# Side-chain swaps in a nanobody against human TLR5

The target was human Toll-like receptor 5 (TLR5).

Target sequence: YKYDAYLCFSSKDFTWVQNALLKHLDTQYSDQNRFNLCFEERDFVPGENRIANIQDAIWNSRKIVCLVSRHFLRDGWCLEAFSYAQGRCLSDLNSALIMVVVGSLSQYQLMKHQSIRGFVQKQQYLRWPEDLQDVGWFLHKLSQQI

Starting nanobody, numbered sequentially along the chain: EVQLVESGGGLVQPGGSLRLSCAASGFTFSDYQMGWFRQAPGQEREFVALITFSGGSTLYSDSAKGRFTISRDNAKNTVYLQMNSLKPEDTGVYFCAAVMHSWDVEQEYDYWGQGTQVTVSS

The predicted pose of the binder on its target:
């Protein structure tokens, strides 16, 4: 695989993703970090079809991390990417899709979205901690799943 | 349009108490973590307190711990800062701030209020 993980998130969440995840996980942000990550704002080919870039990122990445916030759930491209990544996981026998819930989203609210419903029903997701003291522990858990 | 409006500031003697309020509108208040910051003249704005969107967890600066209490009422879209045992060093403009996703207390916040003046002087 070209990448350890593709981070799929809404562009409206980019500042949080950069400061909370990329600065701590991505090798291009620090040589002390562990992972070669892919994300749209840096790694997508300008002028290429957006679906093609998403599909290439999914197939060229060992893991797919979907950062599910309210912004993500209102973005048709993010939901499409989630559905496409599920199709890859079924063909690979290994779960490559990691779902992370961010913000004030209840299981009831998550269950309204057909694309993610299977993961929500099985409680197959991590949750970004409400308590900032738990952020370091969360990053360790996420790193173990990647 | 998003608004954060602070109130309850004023002049108080050392050892006194004040309760600040911040009324929020224009966004879903229960989705946001809320913080209080303060700024003395000629200094950088500093973190005072943070409360999570559910109210289940709070965090305080060293100078606020034990003297200040942050709380919120999601039914009234309001966050509070109860300030006790006030000192001259607590003088400054107090700002409330809102953020949907937090990673650090000194992060960029999505929305800021205009501030309310607190003066602790004999």

All the structures and changes in binding described here were computed, and none was measured.

## CDR2 and CDR3 at the target's loops and helices

The first step, F53→H in CDR2, probably lowered affinity, per the model. The phenylalanine had rested on target loop residues G103, S104 and E130, whereas histidine packed only against S104 and made a backbone hydrogen bond to E130. Binder residues D31, L50 and S57 also lost contacts, so the cost may have come from a wider shift. The starting design remained the reference, the best so far and the base for the next swap.

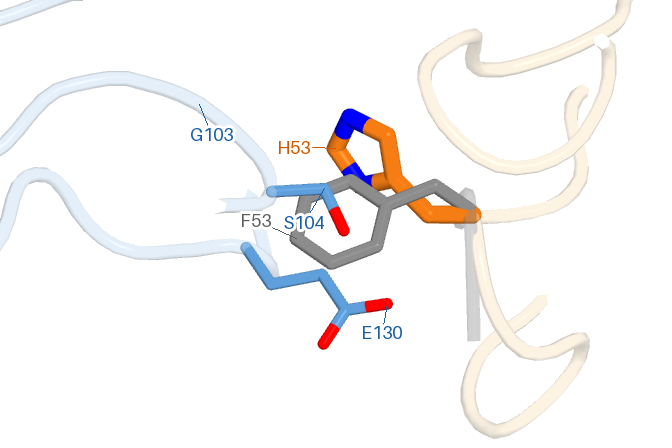
F53→H beside target G103, S104 and E130, with the old side chain gray, the new one orange and target residues blue. In every panel, a dashed line is a polar contact in that particular model; the description keeps to bonds found in a majority of the models.

Following W103→N in CDR3, predicted binding was sharply reduced. The tryptophan had lain against W16, N19 and A20 on a target helix, and with asparagine the nanobody could not be placed reliably. A small polar amide is presumably a poor substitute for a broad ring on this largely nonpolar patch. The swap was dropped.

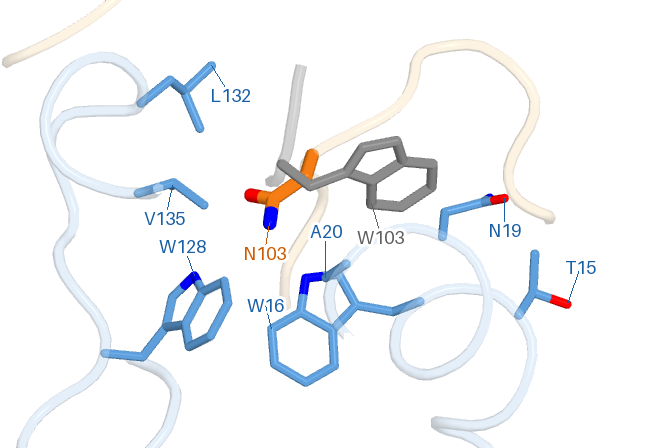
W103→N among target residues including W16, N19, A20 and W128.

For the variant with M100→E and W103→Y, both in CDR3, computed affinity rose relative to the reference. Methionine had only grazed target H71. Glutamate packed against it, hydrogen-bonded to it and formed a salt bridge with target R70, although it also approached the like charge of target D13. Tyrosine kept the tryptophan's helix contacts and added a hydrogen bond to target N19, while binder S102 slipped off target L132. Either swap could have supplied the gain, and both were carried forward.

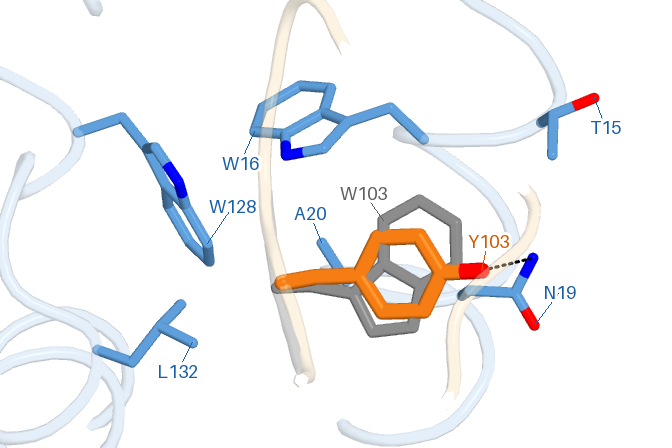
W103→Y with target T15, W16, N19, A20, W128 and L132.

## Around the target's G103, S104 and E130

Modelled binding by the variant with D31→Q in CDR1 and F53→A resembled that of the reference. Glutamine gave up the aspartate's salt bridge to target R70 and hydrogen-bonded to the backbone of target S104. Alanine lost the ring's packing but kept a backbone hydrogen bond to target E130. Elsewhere, binder S102 regained target L132, while binder T52, H101 and Y103 shed contacts. The contacts do not explain why so much loss cost so little. Neither swap was kept.

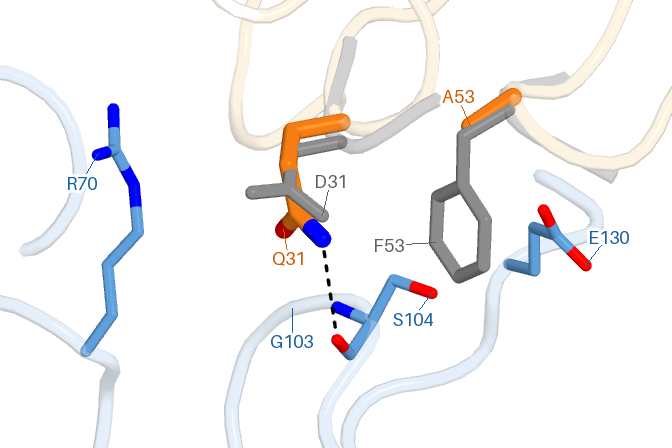
F53→A and D31→Q near target R70, G103, S104 and E130.

Per the model, Y32→Q in CDR1 together with F53→Q probably lowered affinity a great deal. Binder Y32 had made no lasting contact with the target, F53 had covered the target loops, and the variant had no dependable binding position. Since alanine had just been tolerated at 53, Y32 may help shape the binder's own loops, though this step did not isolate it. The reference stood.

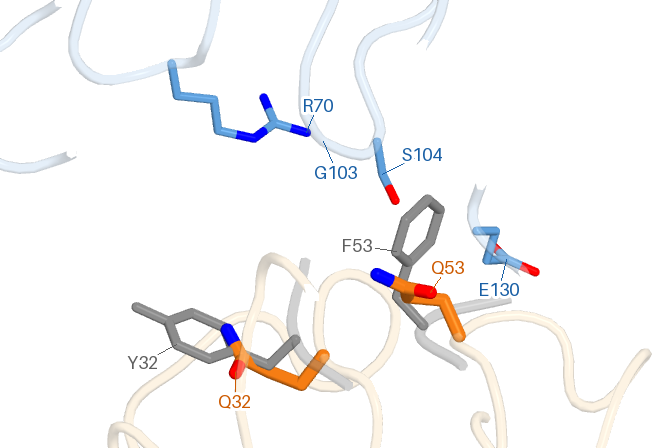
F53→Q and Y32→Q with target R70, G103, S104 and E130.

After F53→Y and the CDR3 swap H101→W, predicted binding was essentially unaltered. Tyrosine preserved the phenylalanine's packing and hydrogen-bonded to the backbone of target G103. Histidine had touched target W16 and V102 and hydrogen-bonded to D13; tryptophan lost that bond but spread onto target D13, S69 and G103. Binder L59 and S102 picked up contacts while D31 and E100 lost some, so gains and losses may have cancelled. The pair was set aside.

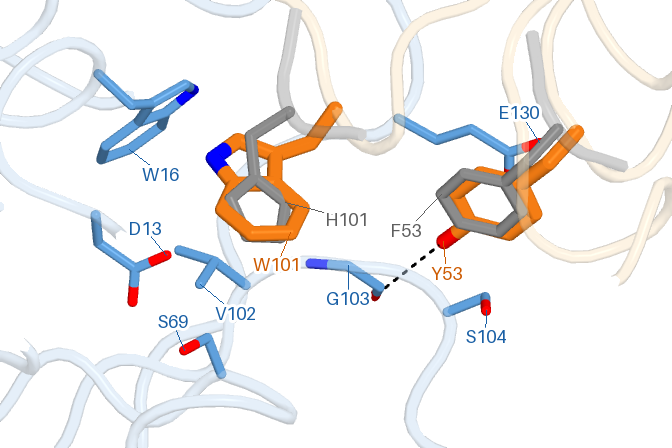
H101→W and F53→Y with target D13, W16, S69, V102, G103, S104 and E130.

With F53→W and the CDR3 swap V105→A, expected affinity rose above the reference. Tryptophan covered target G103, S104 and E130 as phenylalanine had, without the backbone hydrogen bond. Binder position 105 only brushed target L132 before and after. A broader ring may fit these loops better, but the contacts do not show which swap mattered. Both entered the reference.

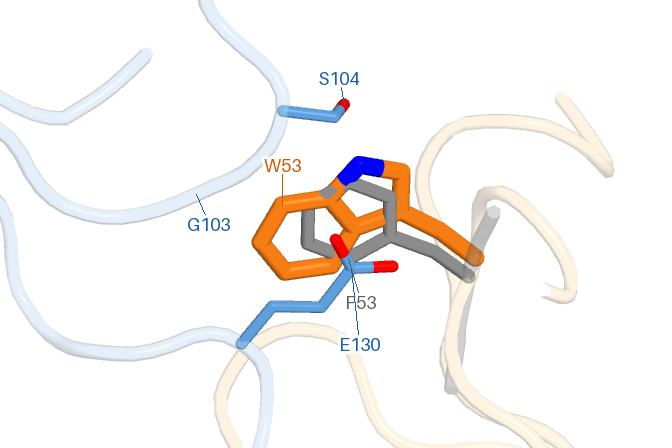
F53→W against target G103, S104 and E130.

## The target's E130 to L132 stretch

Predicted binding by the variant with W53→F and S57→E, both in CDR2, trailed far behind the reference. Serine had nestled against target D131 and hydrogen-bonded to it, and the variant yielded no trustworthy complex. Phenylalanine had served at 53 earlier, so suspicion falls on glutamate, which would put a longer, negatively charged side chain beside an aspartate. Both swaps were discarded.

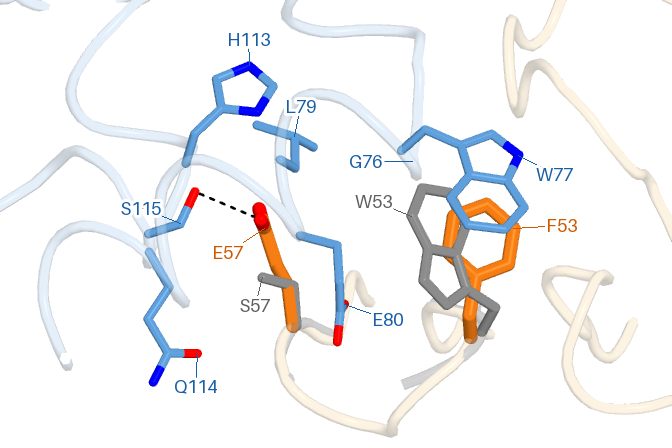
W53→F and S57→E, with the old binder laid onto the new pose near target G76, W77, L79, E80 and H113 to S115.

Q33→Y in CDR1 probably boosted affinity, according to the model. Glutamine had scarcely reached target E130, whereas tyrosine packed against target E130 and L132 and hydrogen-bonded to the E130 backbone. A rigid ring tipped with a hydroxyl seems well suited to spanning that gap. Binder Y103 lost its hydrogen bond to target N19, but the variant still became the reference.

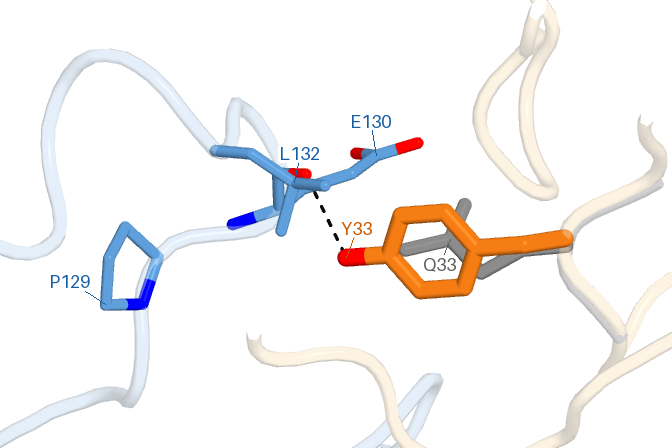
Q33→Y beside target P129, E130 and L132.

## CDR3 near the target's W16, and CDR2 near its E130

Following H101→G, computed binding was greatly reduced. The histidine ring had sat against target W16 and V102, and without it no convincing arrangement of the complex emerged. Glycine removes that packing and makes the backbone more flexible, and either effect could have unsettled CDR3. Histidine stayed in the reference.

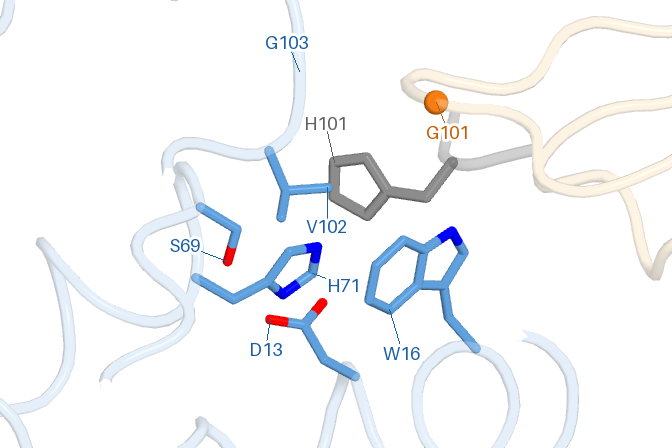
H101→G with target D13, W16, S69, H71, V102 and G103.

For the T52→S variant in CDR2, predicted affinity rose slightly. Both residues hydrogen-bonded to target E130 and packed against it, which suggests that the hydroxyl was the useful part and threonine's methyl was dispensable. The unchanged contacts offer no reason for the small gain. Serine was carried forward.

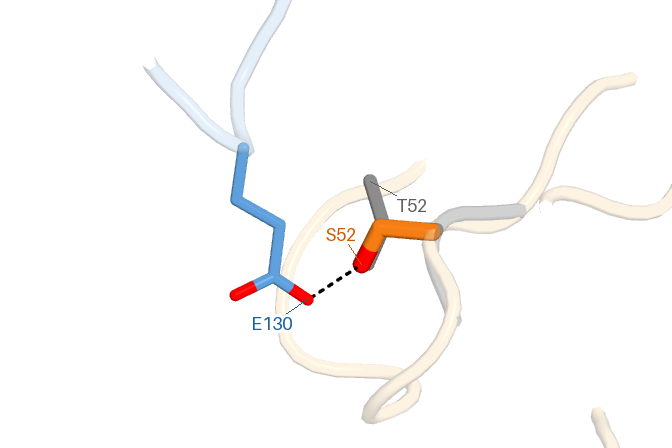
T52→S next to target E130.

Modelled binding with H101→W and Y103→F fell far short of the reference. Tryptophan added target D13, S69 and H71 to the histidine's contacts, and phenylalanine kept the tyrosine's helix contacts while reaching target W128. Binder E100 lost its hydrogen bond to target H71 but recovered the salt bridge to R70, which had lapsed in the reference.

These contacts do not account for so large a drop. Tryptophan had been tolerated at 101 in another background, so the missing hydroxyl at 103, or the two rings in combination, may have been responsible. Touching more of the target was no guarantee of a better prediction, and neither swap was kept.

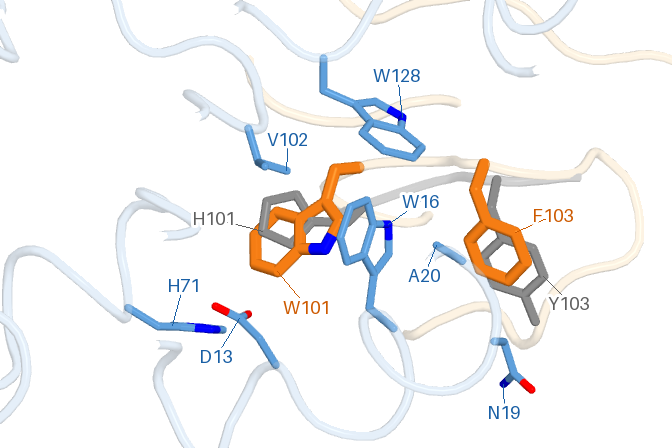
Y103→F and H101→W with target D13, W16, N19, A20, H71, V102 and W128.

Per the model, H101→Y with its CDR3 neighbour S102→M probably raised affinity. Tyrosine retained target W16 and V102, extended to S69, H71 and G103, and hydrogen-bonded to the backbone of target R70. Methionine kept the serine's packing on target L132 and its backbone hydrogen bond to W128, and added another to target W16. Binder E100 again traded its bond to target H71 for the R70 salt bridge, and binder L50 left target L132. A ring that both packs and hydrogen-bonds plausibly suits this site, but methionine may share the credit. Both swaps joined the reference.

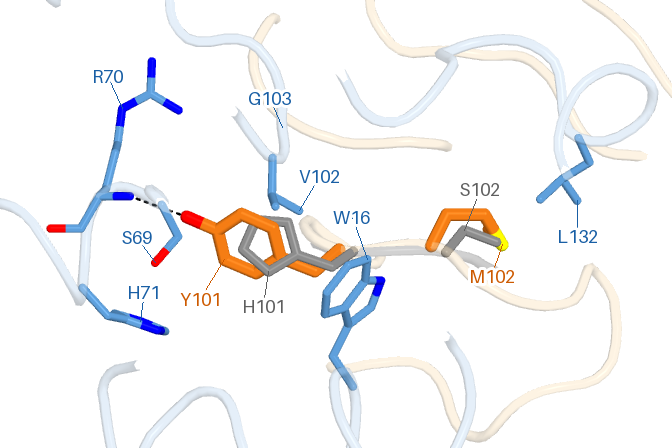
H101→Y and S102→M with target W16, S69, R70, H71, V102, G103 and L132.

## CDR1 and CDR2 beside the target's S104

After W53→H, predicted binding was about unchanged. The smaller ring still lay on target S104 and E130 but no longer reached G103, and binder S54, S57 and Y101 lost contacts too. Histidine had been unfavorable here in the first step, so the surrounding interface may have become more forgiving. The reference kept tryptophan.

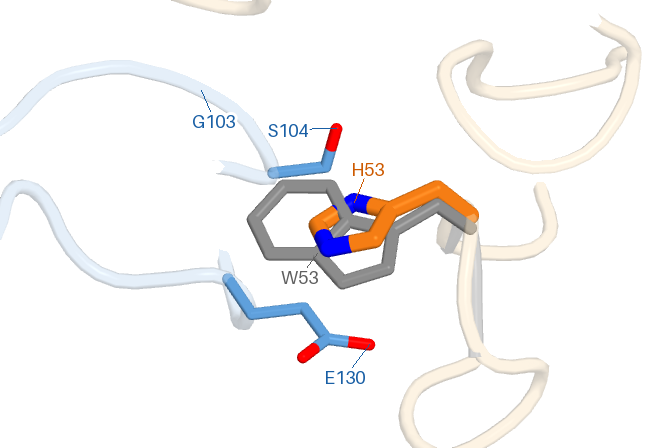
W53→H beside target G103, S104 and E130.

For the variant with D31→T and W53→Q, computed affinity stayed roughly level. Threonine simply leaned on target S104, giving up the aspartate's hydrogen bond there and its salt bridge to target R70. Of the tryptophan's partners, glutamine kept only S104, and binder S54, S57 and Y101 lost hydrogen bonds. The contacts leave the level result unexplained, though it strengthens the suspicion that Y32→Q drove the earlier loss alongside glutamine at 53. Neither swap was adopted.

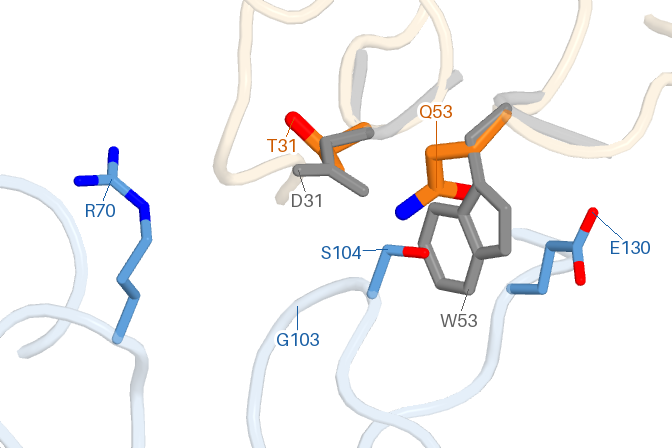
W53→Q and D31→T near target R70, G103, S104 and E130.

## The interface as a whole

The best design overall carried Q33→Y, T52→S, F53→W, M100→E, H101→Y, S102→M, W103→Y and V105→A. Its predicted binding was far better than that of the starting nanobody, and its interface was modelled with confidence.

Final sequence: EVQLVESGGGLVQPGGSLRLSCAASGFTFSDYYMGWFRQAPGQEREFVALISWSGGSTLYSDSAKGRFTISRDNAKNTVYLQMNSLKPEDTGVYFCAAVEYMYDAEQEYDYWGQGTQVTVSS

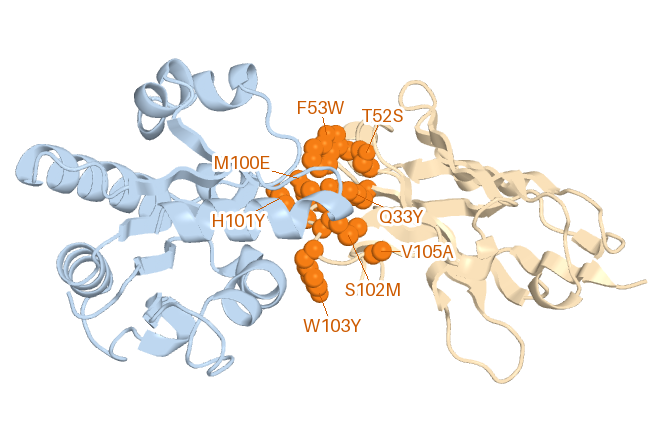
The whole final complex, with the target pale blue, the binder pale orange and side chains that differ from the start as orange spheres.

The predictions favor a binder with aromatic side chains at 101 and 103, gathered around target W16. The best design had tyrosine at both, and between them a methionine that lay on target L132 and made backbone hydrogen bonds. Glutamate at binder 100 complemented target R70, although each of these residues arrived as part of a pair of swaps.

Along target E130 and D131, the predictions favor tyrosine at binder 33 and small hydroxyl-bearing residues at 52, 54 and 57, though 54 was never varied. Binder W53 and D31 covered the area around target S104, but both positions accepted quite different side chains in some backgrounds.

The clearest things to avoid in the binder are glycine at 101 and asparagine at 103. On the weaker evidence of paired swaps, the predictions also disfavor an acid at 57, glutamine in place of Y32, and tryptophan at 101 combined with phenylalanine at 103.